Editing a minibinder against a MoaD family protein

The binder covered a patch of β-sheet on a MoaD family protein from Acetomicrobium, together with the neighboring loops, the edges of nearby helices and the C-terminal tail. The middle of this surface was mostly hydrophobic, with polar and charged groups around the rim. All structures here were computed, and every effect on binding is a prediction drawn from them rather than a measurement.

Target sequence: MIVRFYASLRDVTGTKEARIAGCKTVGELLKRMCDKYGKAFEDLLLRDGSLIVGVMVLVNGTHIAHLQGLDTPLSDDCVVDVFPPVAGG

Starting binder, 90 residues: SLLIRIMVKAVQKELVALAKDILKLIDKHPKAKNAAWFKAQVKKPKTEGKNPKLTLKTLDDYRDTLEGLRDIFIPNIAKTKAEAAAAANQ

Structure prediction before any mutation:
């Protein structure tokens, strides 16, 4: 699948997108990305194992809150867009 | 510094204009997939982008977010037109 990064995630990953395969769910994808990109990536997206308020994760143009959340199933032909919260200060 | 605040205000005006253009685009295609959700997400940076305490980095992040939302929404417009055209040919 293709995962696209926005805003500060581009700085932390050094790229606008990555190819990742074999993730069954959004939760698994997030864990693998945190393992790959490290603490700075994780700190933009997660607090205490949950998505930080203002994080948006879209699967094929639909936010996971309208799907199955972190249990949302993925296939290798999915496009995932990840937006961190944008802090106002 | 005064120069940074002047630059922030100029970028803020550009950000508001970008958000308005995206809202206008979404309003022209109310049947596009998730249009109401995208509209709600674009409204947040439009309002919050007026905060005088914002840094240039935060404003750049808002621009990336707005451009990303636009770029995800655009393919749904073409799909909706194709589906309508296919239905008209039945």

The binder used its second and third helices. From helix 2, W37, F38 and Q41 covered the sheet around target M56 and L58, while N34 in the preceding loop hydrogen-bonded to target G61 and T62. Helix 3 laid T65 and I72 against target F83, and its K57 and D64 formed salt bridges with target D11 and R10, respectively. Each mutant was made from, and compared with, the best design so far, which I call the template.

The first mutant combined N34P, F38Y and T65I, and the model rated it far less likely to bind. Binder I65 reached target A7 and V86 as well as F83, and Y38 traded packing against target L58 for a hydrogen bond to the G61 backbone. Proline, which has no hydrogen-bond donor, gave up the bonds from N34 to target G61 and T62. That loss was a plausible cause, although the edits could not be separated here.

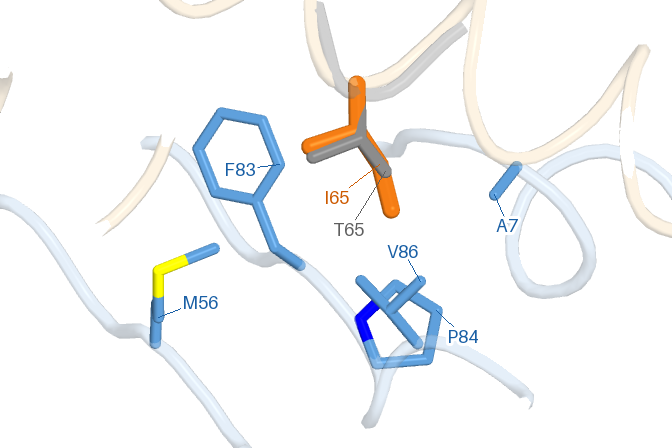
T65I near target A7, F83 and V86, with the old side chain in gray, the new one in orange and target residues in blue. The close-ups each come from a single predicted structure, whose polar contacts are dashed; some don't hold up in repeat predictions, and the text doesn't count them.

L54N, in the loop before helix 3, left the modeled likelihood of binding about the same. The leucine had rested against G88 in the target's tail, whereas asparagine found no lasting partner. That peripheral contact apparently contributed little, and the template was kept.

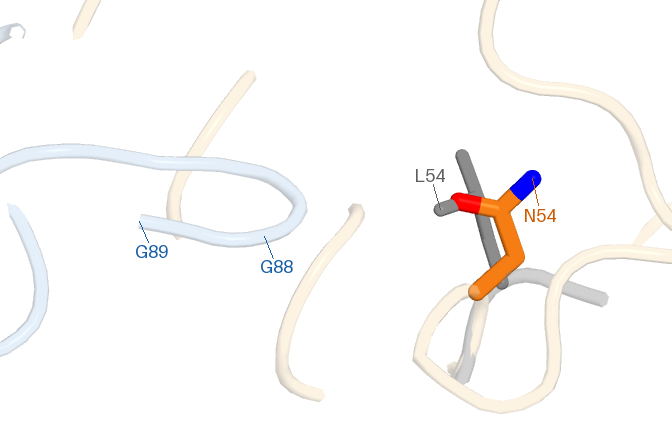
L54N beside target G88 and G89.

With F38L, Y62F and T65V together, predicted binding became far less likely. On helix 3, F62 still met target V86 and V65 still met target F83, so removing the hydroxyls preserved that packing. On helix 2, however, L38 lost hold of target L58. New contacts from binder L69 to target F83 and from binder I72 to target G61 did not compensate, and position 38 looked the likeliest source of trouble.

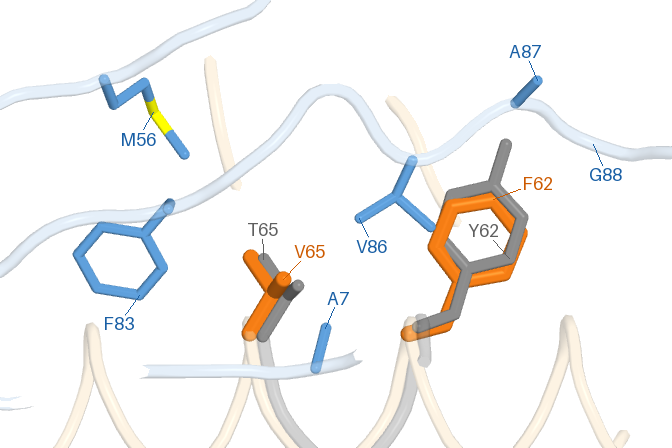
T65V and Y62F near target A7, F83 and V86.

I72Y made the design far less likely to bind, by the model. The isoleucine on helix 3 had sat against the target's sheet among L58, D81 and F83. The mutant could not be placed reliably on the target, so its contacts were unknown, but a long, rigid phenol may simply have been too large for that space.

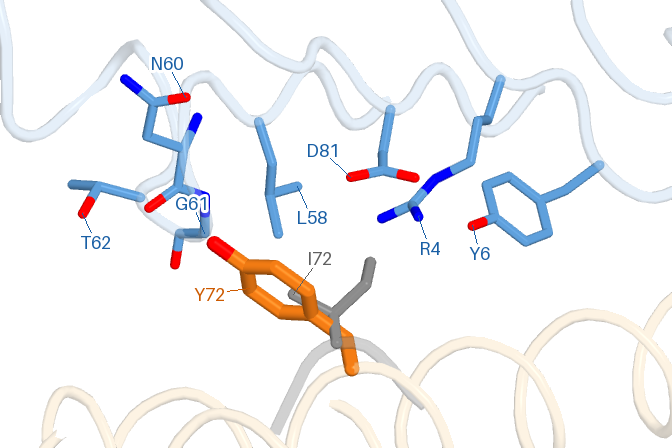
I72Y, with the mutant laid onto the template's pose, near target Y6, L58 and D81.

F38Y on its own was about as likely to bind as the template in the model, and was not carried forward. The helix 2 residue again exchanged packing against target L58 for a hydrogen bond to the G61 backbone, and binder L69 settled against target F83. This seemed an even trade, suggesting that the tyrosine alone had not caused the first mutant's decline.

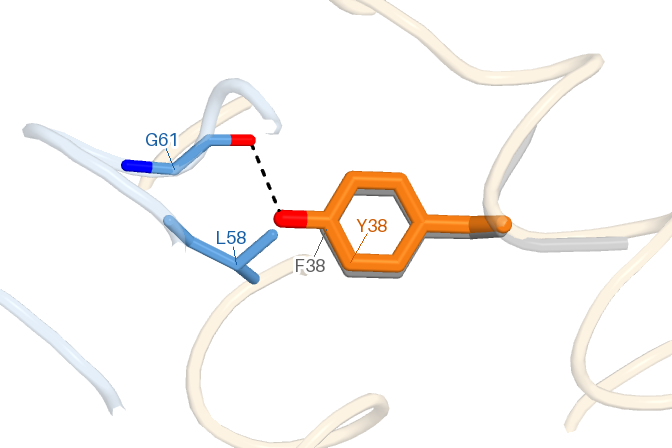
F38Y beside target L58 and G61.

The combination of Q41M, D64M and I72R was predicted to be far less likely to bind. No trustworthy arrangement of the complex emerged. In the template, binder Q41 had lain against target M56, D64 had paired with target R10, and I72 had covered target L58 and F83. Methionine could not keep a salt bridge, and arginine would have brought charge to a largely hydrophobic spot, so either could have hurt.

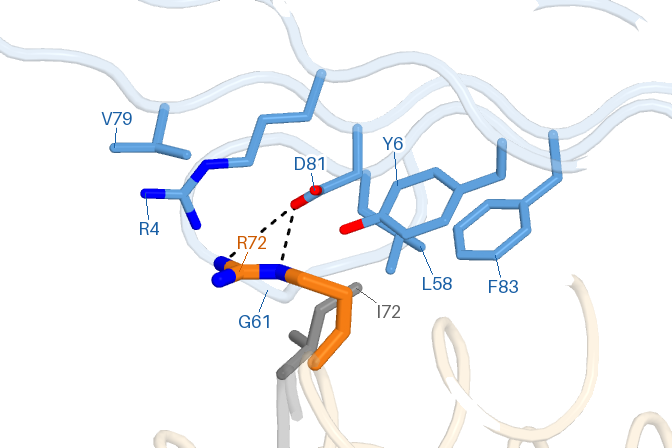
I72R among target R4, L58, D81 and F83.

L69M, on helix 3, was less likely to bind according to the model. The leucine had only grazed target M56 and F83, and methionine packed against them more fully, while binder D61 lost contact with target V86. The contacts did not clearly explain the decline, though the longer, more flexible side chain may have shifted how the helix sat.

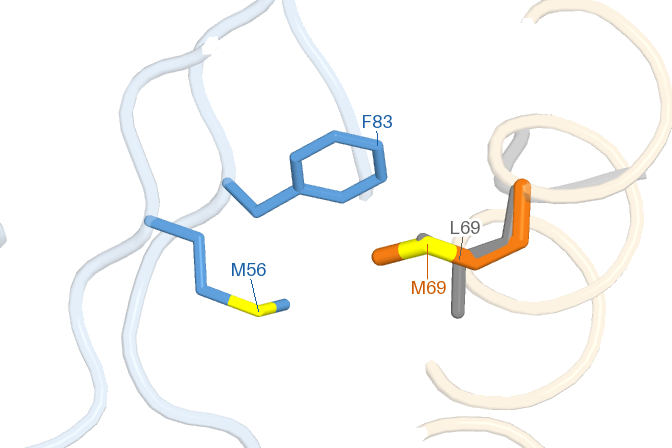
L69M beside target M56 and F83.

The model judged D61V, earlier in the same helix, far less likely to bind. Valine kept the packing against target A7 and V86 and removed a negative charge close to target D11, but it could not hydrogen-bond to target S8. The salt bridges from binder K57 and D64 to target D11 and R10 also disappeared. I inferred that a polar attachment here helped hold the helix against the rim, and mattered more than relieving the repulsion.

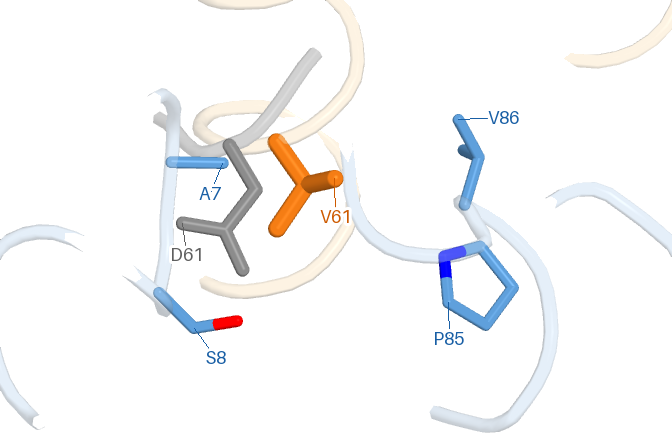
D61V near target A7, S8 and V86.

F38L alone made binding far less likely in the model. Leucine no longer reached target L58, binder N34 lost its hydrogen bond to target T62, and binder D61 came away from target V86. Binder L69 and I72 again picked up target F83 and G61, to no avail. This edit was thus enough to account for the earlier decline with Y62F and T65V. Since tyrosine had been tolerated, position 38 seemed to need the reach of a large aromatic ring.

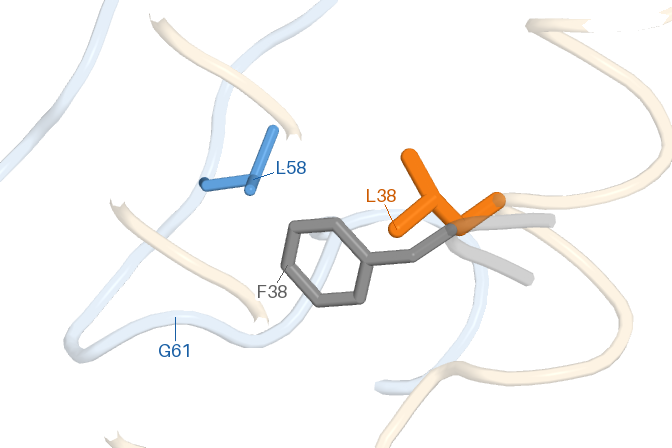
F38L beside target L58 and G61.

N76M was more likely to bind, by the model, and became the new template. Far along helix 3, the asparagine had made no persistent contact, whereas methionine reached the target loop at G61. Glycine leaves its backbone exposed, and a flexible nonpolar side chain can lie across it. The gain probably came from extending the interface at its edge.

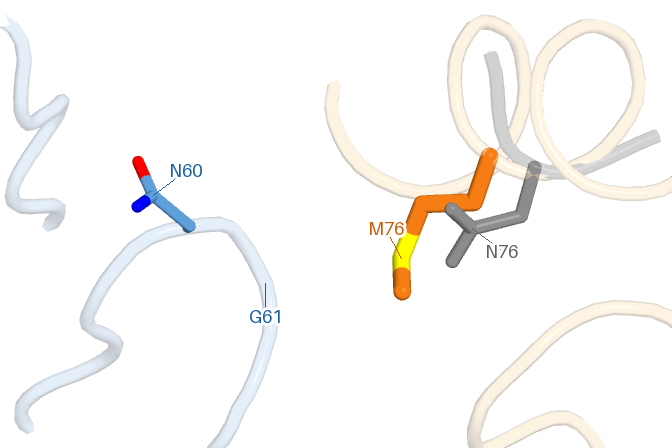
N76M beside target N60 and G61.

Adding N34Q, F38H and E48D to this template left it far less likely to bind by prediction. The model could not settle on a reliable complex. Binder F38 and E48 had only brushed the target in the template, while N34 had still hydrogen-bonded to target G61 and T62. Glutamine's extra length may have spoiled that geometry, and histidine offered a smaller, more polar ring, but neither edit was isolated.

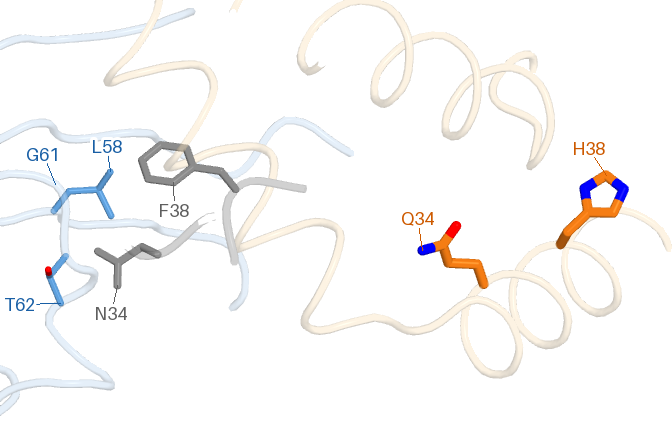
N34Q and F38H, with the mutant laid onto the template's pose, near target L58, G61 and T62.

For I72M, the computed likelihood of binding fell sharply. Methionine touched target L58, D81 and F83 just as isoleucine had, so the contacts did not explain the result. Taken with the tyrosine and arginine mutants, it suggested that this part of the sheet suited the compact, β-branched shape of isoleucine, and that hydrophobicity alone was insufficient.

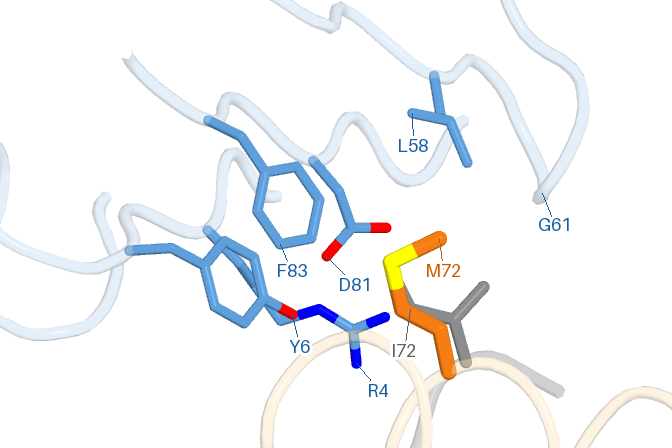
I72M among target L58, D81 and F83.

A mutant carrying F38L, E48F and L69Y came out of the model far less likely to bind. Binder Y69 packed against target M56 and F83, where leucine had only skimmed F83, but neither L38 nor F48 on helix 2 held a contact. Binder N34 lost its bond to target T62, and M76 left target G61. F38L had already been damaging alone, so little could be concluded about its companions.

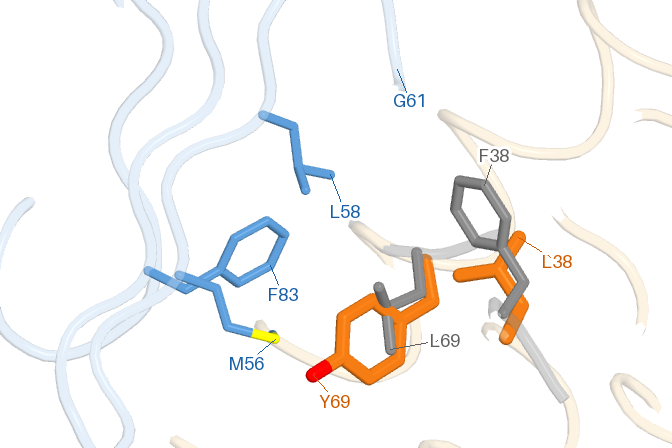
L69Y and F38L near target M56, L58, G61 and F83.

E48D, Y62S and D64W together also made predicted binding far less likely. Binder D48 lost a glancing contact with target A87, and the small S62 scarcely reached target V86, which tyrosine had covered. Binder W64 lay against target A7 and R10 but could not form the salt bridge, and D61 lost its hydrogen bond to target S8. As with D61V, disruption at the polar rim may have contributed, here alongside poorer packing on the tail.

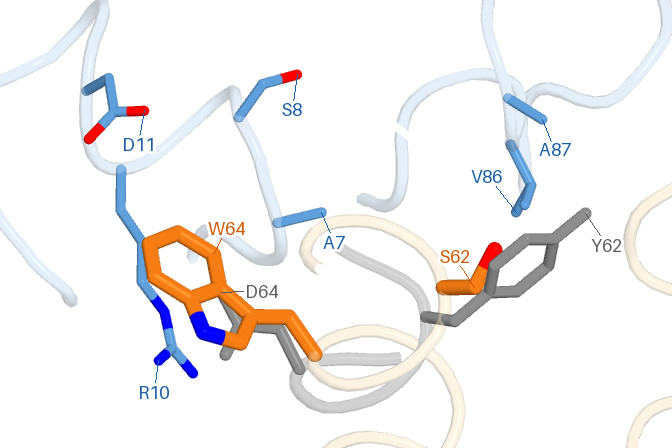
D64W and Y62S near target A7, S8, R10 and V86.

The mutant with T58Q, D61Y and P75T, all on helix 3, was more likely to bind in the model and replaced the template. Binder Q58 brushed target A87 where threonine had brushed V86, and position 75 made no stable contact before or after. Where D61 had hydrogen-bonded to target S8, Y61 packed against target A7 and S8 and hydrogen-bonded to D11. Unlike valine, tyrosine shed the negative charge while keeping a polar link to the rim. It was the most visible explanation, but removing a proline from the helix could also have helped.

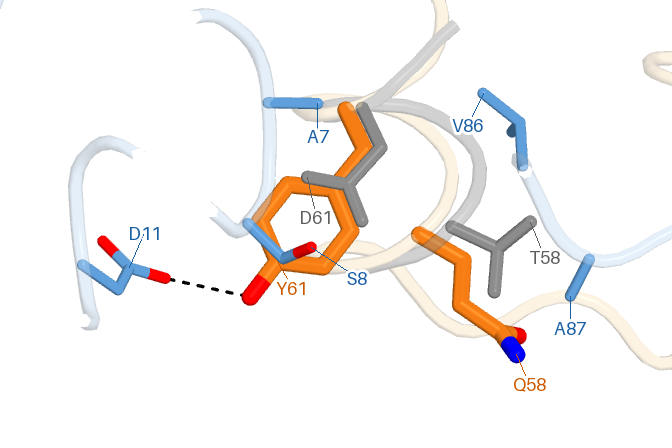
D61Y and T58Q near target A7, S8, D11 and A87.

M7K, P45F and T65I raised the modeled likelihood of binding, and all were kept. Binder position 7, on helix 1, stayed out of the interface. On helix 2, F45 reached target M56, which proline had not, and losing the proline may also have steadied the helix. Binder I65 extended threonine's contact with target F83 to A7 and V86, a fitting environment for a nonpolar side chain. Nearby, binder Y61 gained target V86, while D64 added a hydrogen bond to the target A7 backbone and packing against R10. No single edit could be credited, but the presence of T65I here strengthened the suspicion against N34P in the first mutant.

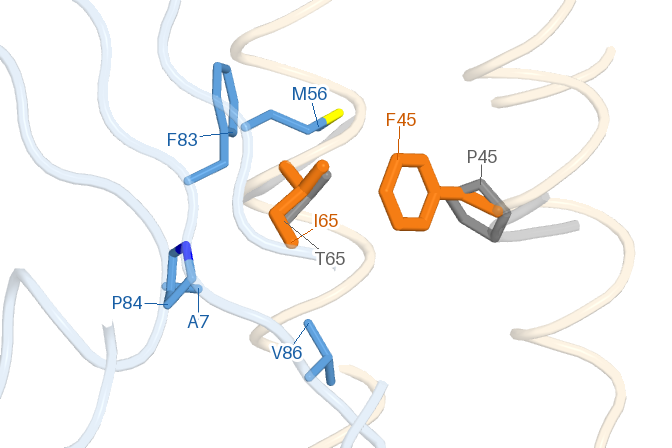
T65I and P45F near target A7, M56, F83 and V86.

That mutant was the best design overall, with a confidently modeled interface, and was predicted to be far more likely to bind than the starting binder. It carried M7K, P45F, T58Q, D61Y, T65I, P75T and N76M.

Final sequence: SLLIRIKVKAVQKELVALAKDILKLIDKHPKAKNAAWFKAQVKKFKTEGKNPKLTLKQLDYYRDILEGLRDIFITMIAKTKAEAAAAANQ

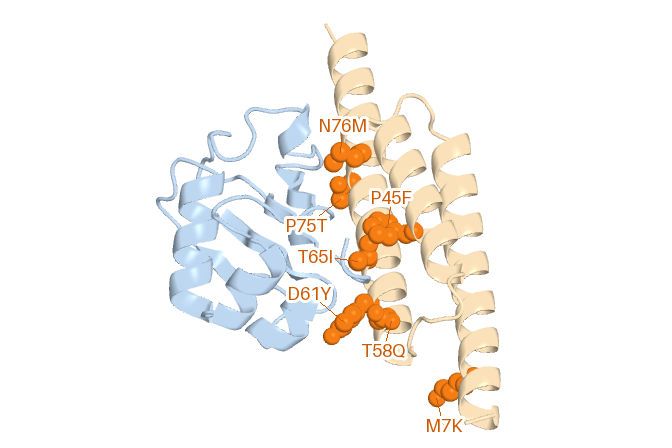
The final complex, with the target in pale blue, the binder in pale orange and the side chains that differ from the start as orange spheres.

On this target, the predictions favored closely fitted hydrophobic cover over M56, L58, F83 and V86. The binder supplied it with aromatic W37, F45 and Y62 and aliphatic I65, L69 and I72, with Q41 alongside and M76 extending the cover to target G61. Single edits gave the firmest support to isoleucine at binder position 72, phenylalanine or tyrosine at 38, and methionine at 76. Support for F45, Y61 and I65 came only from combinations.

Around that center, the predictions favored polar partners: binder N34 for target G61 and T62, a positive K57 and a hydrogen-bonding residue at 61 for the rim around target S8 and D11, and a negative D64 for target R10. They disfavored shrinking the ring at binder position 38, putting longer or bulkier side chains at 69 or 72, and giving up hydrogen bonds and salt bridges at the rim for nonpolar contact alone.